Designing a nanobody against a Saprospiraceae holo-[acyl-carrier-protein] synthase

The starting design was a nanobody that sat across a patch of helices and loops on holo-[acyl-carrier-protein] synthase from Saprospiraceae, using all three CDRs and part of its framework. All structures and binding outcomes here were computed rather than measured.

Target: MIVGLGIDIVDIERIKSKLENNQKLKEHIFSKSEINYCEKQRNKMEHYAARFAAKEALLKALGSGLNSEIKLNESEIVNEKSGKPLFNFMNESKKIIESGNYKILVSLSHTKNTACAVVILTN

Starting nanobody: EVQLVESGGGLVQAGGSLRLFCAASGFTISSYFMAWLRQAPGKRREWVALIDDKGTSLYADSVKDRFTISRDNAKNTVSLQMNSLKPEDTAIYFCARTENGGYSLWGQGTQVTVSS

This is the structural model for those sequences.
Amino acid sequence: MIVGLGIDIVDIERIKSKLENNQKLKEHIFSKSEINYCEKQRNKMEHYAARFAAKEALLKALGSGLNSEIKLNESEIVNEKSGKPLFNFMNESKKIIESGNYKILVSLSHTKNTACAVVILTN
Amino acid sequence: EVQLVESGGGLVQAGGSLRLFCAASGFTISSYFMAWLRQAPGKRREWVALIDDKGTSLYADSVKDRFTISRDNAKNTVSLQMNSLKPEDTAIYFCARTENGGYSLWGQGTQVTVSS
């Protein structure tokens, strides 16, 4: 049963202008693993934008209360060998998510200018 | 004690403008990221804007180009200028201190009501 839904759209150039040469902001939003992954990509800002959209979509899907307790850099996007994205949670954010007893589905897409993410919570 | 207090909310007609203020006490904002969030009746709390310690700002798509977050470290305040207000901007607006990817301190909120 679907218990939450979130969608977010991110302008890649706007996020690029905020993240360029701002390591502290990157570390606030993204996990170390996400930063390492994105920095290896030729189109790194597309990957950052997609992950930012994914985190925003997740917060929208979770709703009030839980949104205020989940840390962005503890809610990381990882890729399976197939390239399929999924959320991995760490530390206190992991405990909070696990207490919800649901599955989190995520899908990412982008054009050259825009990144989009959708998150679905099921039980 | 450590707290954030929002002010400046009220009733405004659609298309109008409003400026919110957030005063911090018990700590200095200078080394923290600060944020505004909002919660509409019956809705989830959502992020609105973030400002880092260097003054770099990020906005939710729904308010981009209409809202401006700013900080005044000397006065220990954060503000949110809201222009071109819409009925869907009606909400309680919260100021928050952020650190390490999360929210560590919240204000009580200030009501903004946009009439059509």
């Amino acid at each position: 049963m679907i218990v939450g839904l979130g969608i977010d759209i991110v302008d890649i150039e706007r996020i690029k202008s905020k993240l360029e040469n701002n390591q502290k902001l990157k570390e606030h939003i993204f996990s170390k693993s996400e930063i390492n992954y994105c920095e290896k990509q030729r189109n790194k800002m597309e990957h950052y934008a997609a992950r930012f959209a994914a985190k925003e979509a997740l917060l929208k899907a979770l709703g009030s209360g839980l949104n205020s307790e989940i840390k962005l850099n503890e809610s990381e996007i990882v890729n399976e060998k197939s390239g399929k994205p999924l959320f991995n949670f760490m530390n206190e954010s992991k405990k909070i998510i696990e207490s919800g007893n649901y599955k989190i589905l995520v899908s990412l897409s982008h054009t050259k200018n825009t990144a989009c993410a959708v998150v679905i919570l099921t039980n | 004690e450590v707290q954030l207090v929002e002010s400046g909310g009220g009733l405004v007609q659609a298309g109008g403008s409003l400026r919110l203020f957030c005063a911090a006490s018990g700590f200095t904002i200078s080394s923290y990221f600060m944020a505004w969030l909002r919660q509409a009746p019956g809705k989830r709390r959502e992020w609105v804007a973030l400002i880092d310690d260097k003054g770099t700002s990020l906005y939710a798509d729904s308010v981009k180009d209409r809202f401006t977050i700013s900080r005044d470290n000397a006065k220990n305040t954060v503000s949110l200028q809201m222009n071109s207000l819409k009925p869907e901007d009606t909400a309680i607006y919260f100021c928050a201190r952020t650190e390490n990817g999360g929210y560590s301190l919240w204000g009580q909120g200030t009501q903004v009501t946009v009439s059509s």

Numbering is sequential along each chain, and every swap was on the binder. In CDR1, Phe33 lay against the target's Lys24, Leu25 and His28. CDR2 covered target Lys18, Asn22 and Lys24, while CDR3 reached target His28, Ser68, Leu72 and Asn73. From the framework, Trp47 rested on target Glu56 and Asp65 paired with target Arg14. Each trial was compared with the parent sequence, meaning the best design up to then.

Trial 1 swapped aspartate 53 to glutamine in CDR2 and glycine 101 to tyrosine in CDR3. Asp53 had a salt bridge with target Lys24, and the Gly101 backbone hydrogen-bonded to target His28 and Leu72. The mutant's predicted binding was greatly diminished. No reliable complex emerged, perhaps because a charge pair was lost and a close backbone approach was crowded.

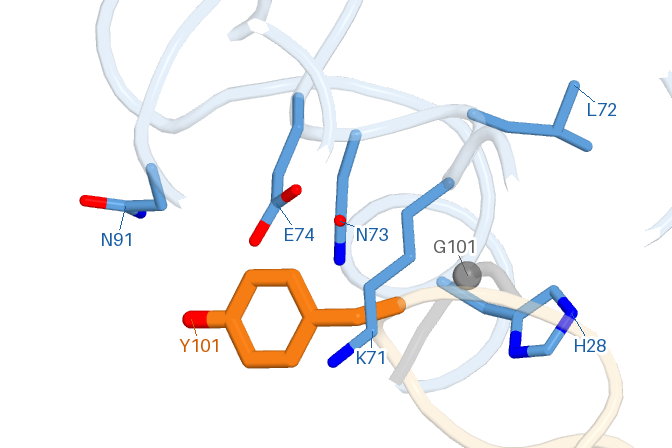
Glycine 101 to tyrosine overlaid on the parent pose, with the old residue gray, the new one orange, and target residues including His28, Leu72 and Asn73 blue. Each close-up shows one of several predicted models, with close polar atoms joined by dashes; the text counts only contacts that most of the models share.

Trial 2 changed glutamate 99 to isoleucine and glycine 101 to threonine. Unlike the hydrogen-bonded glycine, Glu99 only grazed target His28. Carrying both, the binder was predicted to interact far more weakly than the parent sequence. Its placement was uncertain, and branched threonine may not have tolerated the backbone shape that glycine adopted.

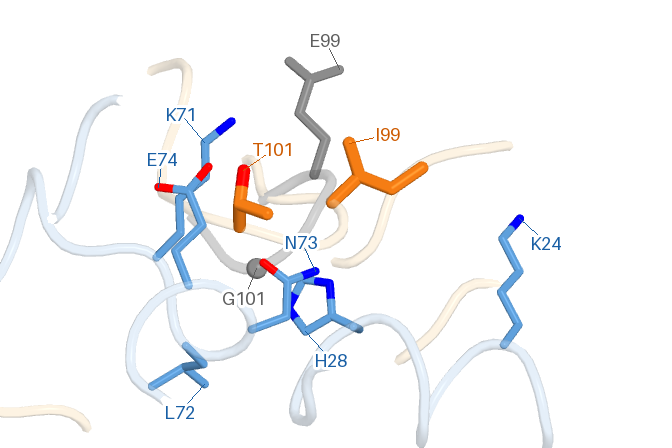
Glycine 101 to threonine and glutamate 99 to isoleucine, overlaid on the parent pose near target His28 and Leu72.

Trial 3 combined aspartate 53 to tryptophan, serine 57 to isoleucine and glutamate 99 to arginine, at positions facing target Lys24, Lys18 and His28 respectively. The swaps appeared to impair modelled binding severely, leaving no dependable pose. Removing two acids and adding a base probably suited this lysine-rich surface poorly.

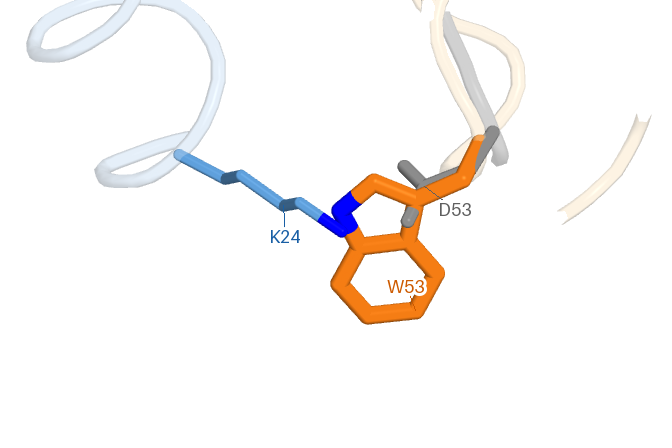
Aspartate 53 to tryptophan, overlaid on the parent pose beside target Lys24.

Trial 4 took phenylalanine 33 to isoleucine, glycine 101 to serine and tyrosine 103 to phenylalanine. Phe33 and Gly101 both met target His28, and Tyr103 leaned on target Ser68. Predicted binding fell sharply. Without a trustworthy complex, I can only suggest that isoleucine covered the helix less well than a broad ring, adding to any cost of losing glycine.

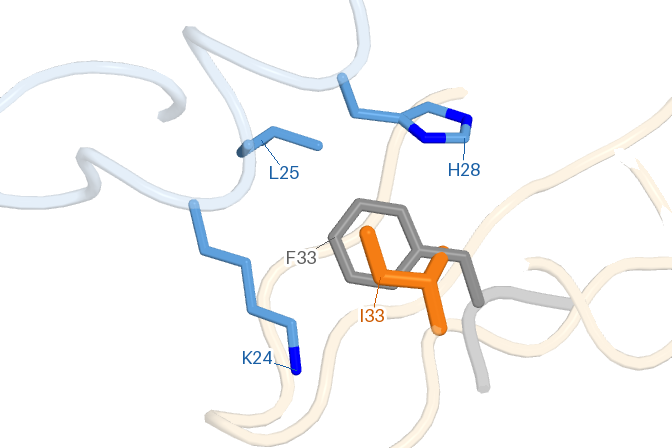
Phenylalanine 33 to isoleucine, with target Lys24, Leu25 and His28.

Trial 5 swapped threonine 56 to tryptophan, asparagine 100 to threonine and glycine 101 to glutamine. Thr56 had rested against target Lys18, and Asn100 hydrogen-bonded to target Asn73. The computed interaction was much weaker than the parent's, with no settled pose. Added bulk in either loop could have been responsible.

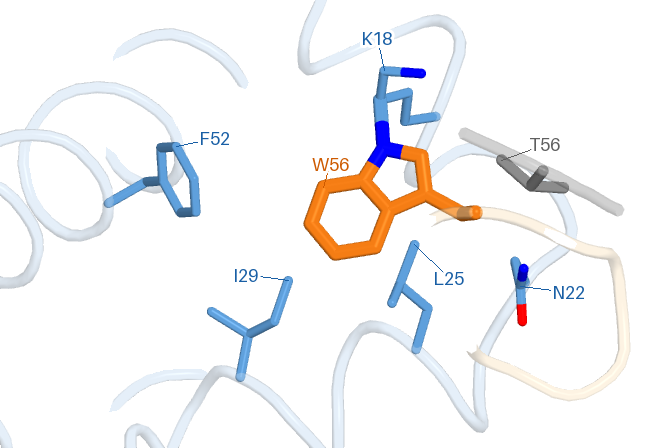
Threonine 56 to tryptophan, near target Lys18, Asn22 and Leu25.

Trial 6 changed serine 57 to alanine and glycine 101 to leucine. Both had bonded through their backbones, Ser57 to target Lys18. The pair appeared to impair predicted binding heavily, and the contacts were unresolved. Alanine can offer the same backbone bond as serine, so leucine seemed the likelier cause.

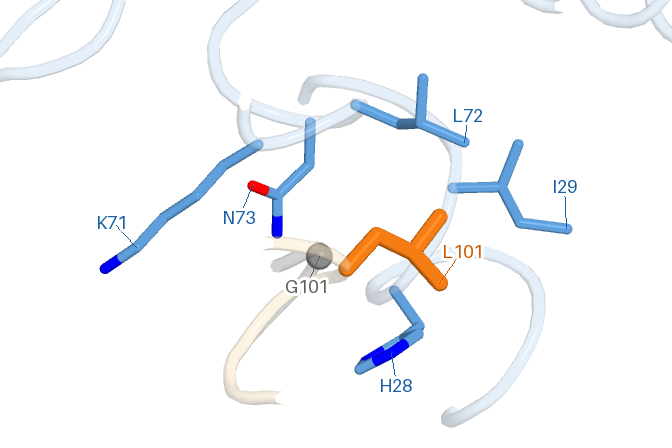
Glycine 101 to leucine, among target His28, Ile29 and Leu72.

Trial 7 took asparagine 100 to isoleucine and tyrosine 103 to proline, replacing the partners of target Asn73 and Ser68. The mutant's expected binding was diminished, and it could not be placed reliably. Isoleucine has no polar side chain and proline restricts the backbone, so either might have unsettled CDR3.

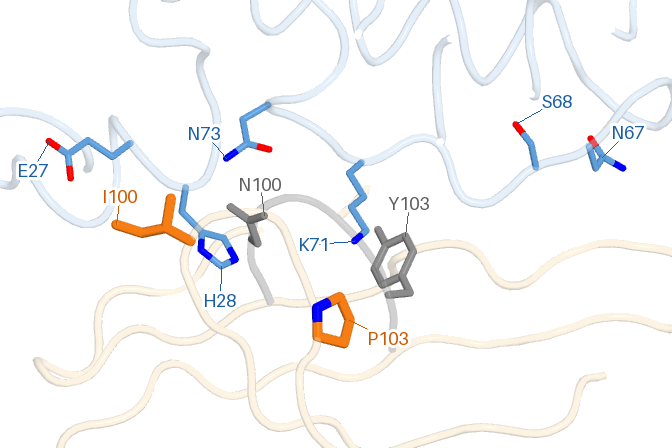
Asparagine 100 to isoleucine and tyrosine 103 to proline, near target Ser68 and Asn73.

Trial 8 swapped glutamate 99 to aspartate and glycine 101 to serine, both beside target His28. With these, the binder formed a weaker predicted interaction than the parent sequence. Again no firm pose resulted, suggesting that even conservative changes could disturb this loop.

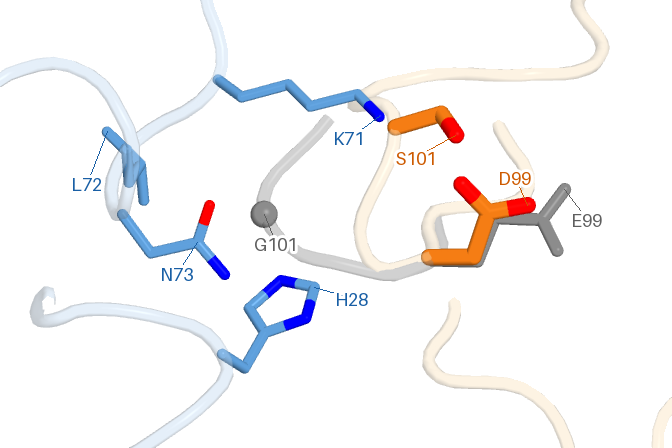
Glycine 101 to serine and glutamate 99 to aspartate, overlaid on the parent pose by target His28 and Leu72.

Trial 9 combined aspartate 52 to glycine, asparagine 100 to serine and glycine 102 to glutamine. Asp52 and Asn100 had hydrogen-bonded to target Asn22 and Asn73, while Gly102 brushed target Lys71. The set appeared to damage modelled binding badly. No clear arrangement was found, possibly because shortening two polar residues cost both bonds.

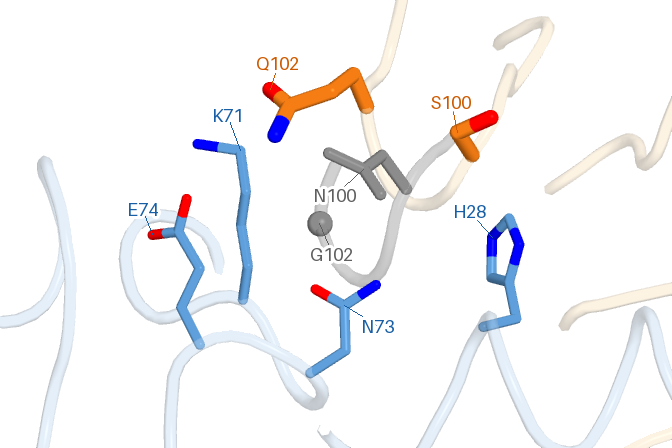
Asparagine 100 to serine and glycine 102 to glutamine, near target Lys71 and Asn73.

Trial 10 changed threonine 28 to serine, isoleucine 29 to phenylalanine and glutamate 99 to threonine. The two CDR1 residues had no lasting target contact, and Glu99 skimmed target His28. Predicted binding was enhanced, and this became the parent sequence. The swapped positions touched no more than before, but binder Thr98 now settled against target His28. An indirect adjustment of the loops seemed plausible, though no single swap could be credited.

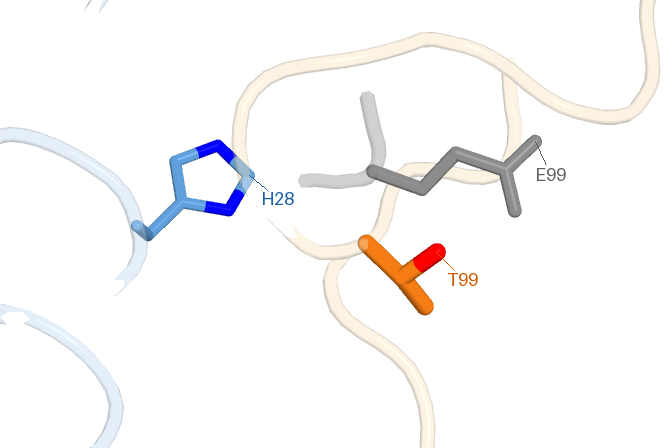
Glutamate 99 to threonine, beside target His28.

Trial 11 took asparagine 100 to leucine, glycine 102 to alanine and tyrosine 103 to isoleucine. In the new parent, the Asn100 backbone bonded to target Asn73, Gly102 grazed target Lys71, and Tyr103 had no consistent partner. The modelled interaction was far weaker, with no credible pose. These aliphatic side chains may have reshaped a loop that faced mostly polar residues.

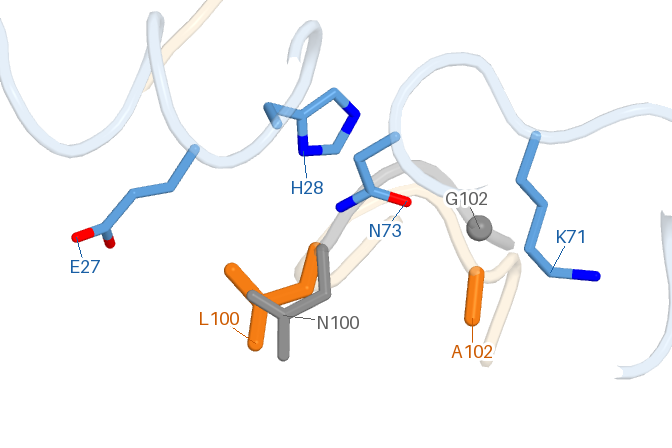
Asparagine 100 to leucine and glycine 102 to alanine, near target Lys71 and Asn73.

Trial 12 swapped lysine 54 to leucine, threonine 98 to asparagine and glycine 102 to tryptophan. Lys54 had bonded to the backbone of target Asn21, Thr98 lay on target His28, and Gly102 was near target Lys71. The swaps appeared to impair predicted binding greatly. The geometry was unresolved, but a lost hydrogen bond or an oversized indole could explain the drop.

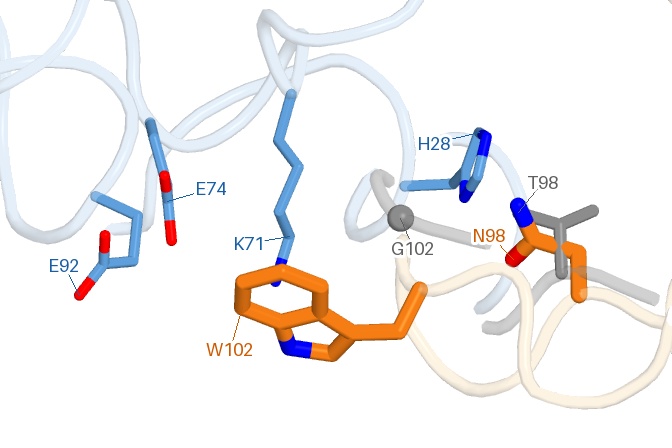
Glycine 102 to tryptophan and threonine 98 to asparagine, near target His28 and Lys71.

Trial 13 changed threonine 99 to valine and asparagine 100 to glutamine, next to target His28 and Asn73. The mutant's computed binding was reduced. Val99 kept the light touch and Gln100 the backbone bond, but binder Thr98 no longer packed against target His28, which may have accounted for the loss.

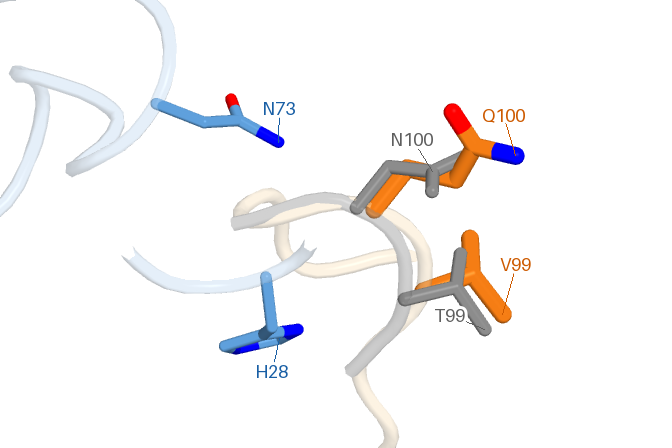
Asparagine 100 to glutamine and threonine 99 to valine, with target His28 and Asn73.

Trial 14 took serine 57 to leucine and glycine 101 to serine, whose backbones had bonded to target Lys18 and His28. Carrying these, the binder was expected to hold far more weakly than the parent sequence. It had no convincing pose, like the earlier Gly101 variants, although leucine may have contributed.

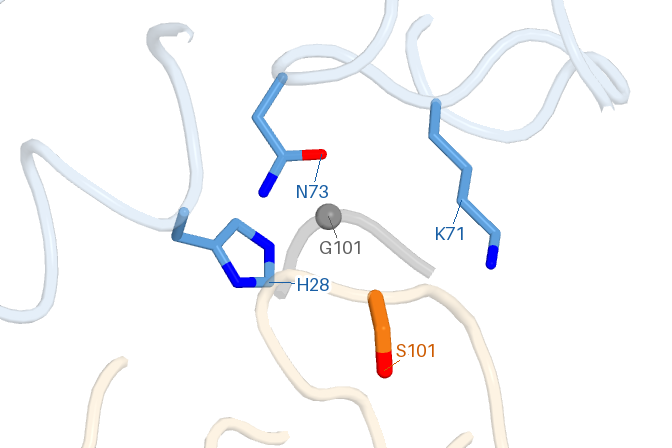
Glycine 101 to serine, overlaid on the parent pose near target His28, Lys71 and Asn73.

Trial 15 swapped threonine 56 to tyrosine and glycine 102 to tyrosine. Thr56 had nestled against target Lys18 and Leu25, and Gly102 just reached target Lys71. Together they appeared to weaken modelled binding drastically. No contacts could be trusted, but the rings may have been too large for these sites.

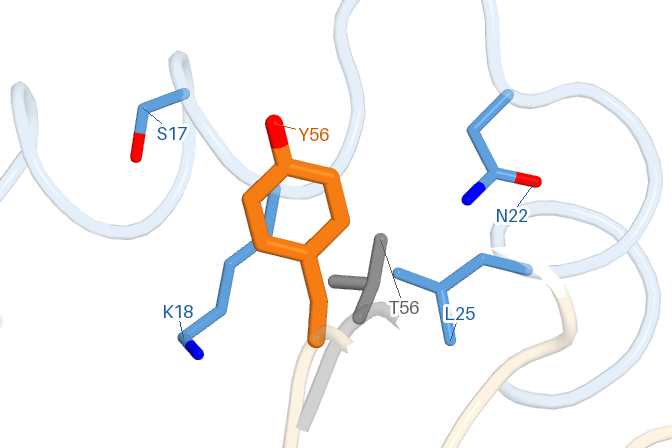
Threonine 56 to tyrosine, near target Lys18, Asn22 and Leu25.

Trial 16 changed phenylalanine 33 to asparagine and glycine 101 to leucine, two partners of target His28. Predicted binding was much diminished, and the complex was poorly defined. The pair probably gave up aromatic packing on the helix while crowding CDR3.

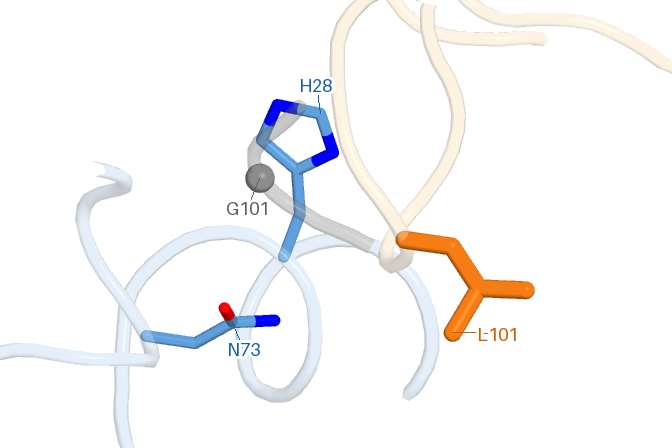
Glycine 101 to leucine, overlaid on the parent pose with target His28 and Asn73.

Trial 17 took serine 31 to glutamate and aspartate 52 to serine. In CDR1, the Ser31 backbone had bonded to target Lys24, while Asp52 bonded to target Asn22. The computed interaction was weaker than the parent's. Both bonds faded to glancing contacts, and binder Thr98 lost its packing on target His28. Ser52 was perhaps too short, and Glu31 gained no salt bridge despite the nearby lysine.

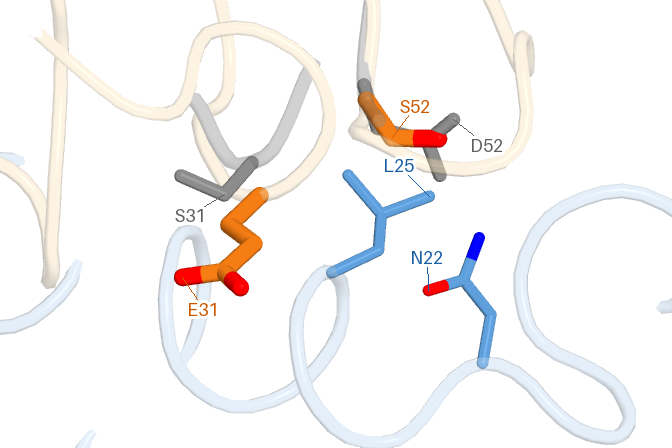
Aspartate 52 to serine and serine 31 to glutamate, with target Asn22 and Leu25.

Trial 18 combined phenylalanine 29 to leucine, serine 57 to threonine and threonine 99 to aspartate. Phe29 had no persistent contact, Ser57 bonded to target Lys18, and Thr99 brushed target His28. The swaps appeared to impair predicted binding. Those contacts survived, but the packing of binder Thr98 on target His28 disappeared again, pointing to an indirect effect.

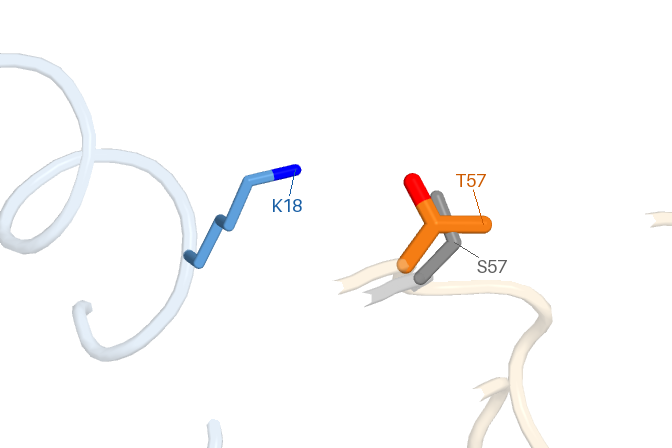
Serine 57 to threonine, beside target Lys18.

Trial 19 swapped serine 31 to threonine and threonine 98 to serine. Ser31 had its backbone bond to target Lys24, and Thr98 lay against target His28. The mutant's predicted binding was greatly enhanced, and both swaps were kept. Thr31 retained the backbone bond, while Ser98 now hydrogen-bonded to target His28. Dropping a methyl may have let the hydroxyl turn toward the imidazole, though neither swap was tested alone.

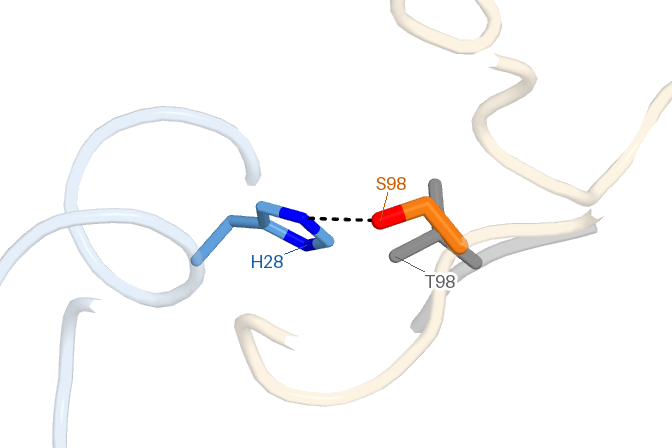
Threonine 98 to serine, beside target His28.

That design was the best overall, carrying Ser28, Phe29, Thr31, Ser98 and Thr99. It was predicted to bind far better than the start, with moderate confidence in the interface.

Final nanobody: EVQLVESGGGLVQAGGSLRLFCAASGFSFSTYFMAWLRQAPGKRREWVALIDDKGTSLYADSVKDRFTISRDNAKNTVSLQMNSLKPEDTAIYFCARSTNGGYSLWGQGTQVTVSS

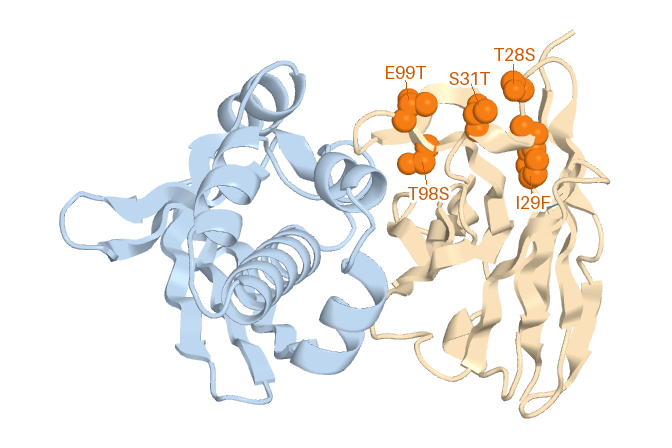
The whole final complex, with the target pale blue, the binder pale orange, and side chains that differ from the start as orange spheres.

For this target, the predictions favored surrounding its His28 with an aromatic ring at binder position 33 and a small hydroxyl at 98, with threonine at 99 and a backbone bond from 31 to target Lys24. In CDR2, they favored aspartates at 52 and 53 for target Asn22 and Lys24, and Thr56, Ser57 and Leu58 around target Lys18. In the unchanged framework, Trp47 packed against target Glu56, while Asp61 and Asp65 paired with target Lys60 and Arg14.

In CDR3, they favored keeping Asn100 and Gly101, whose backbones bonded to target Asn73 and Leu72, along with Gly102 and Tyr103. Every variant that replaced either glycine fared worse, though always alongside other swaps. On the same combined evidence, the predictions argued against large rings at binder position 56, removing the CDR2 acids, and changes that loosened the contact between binder position 98 and target His28.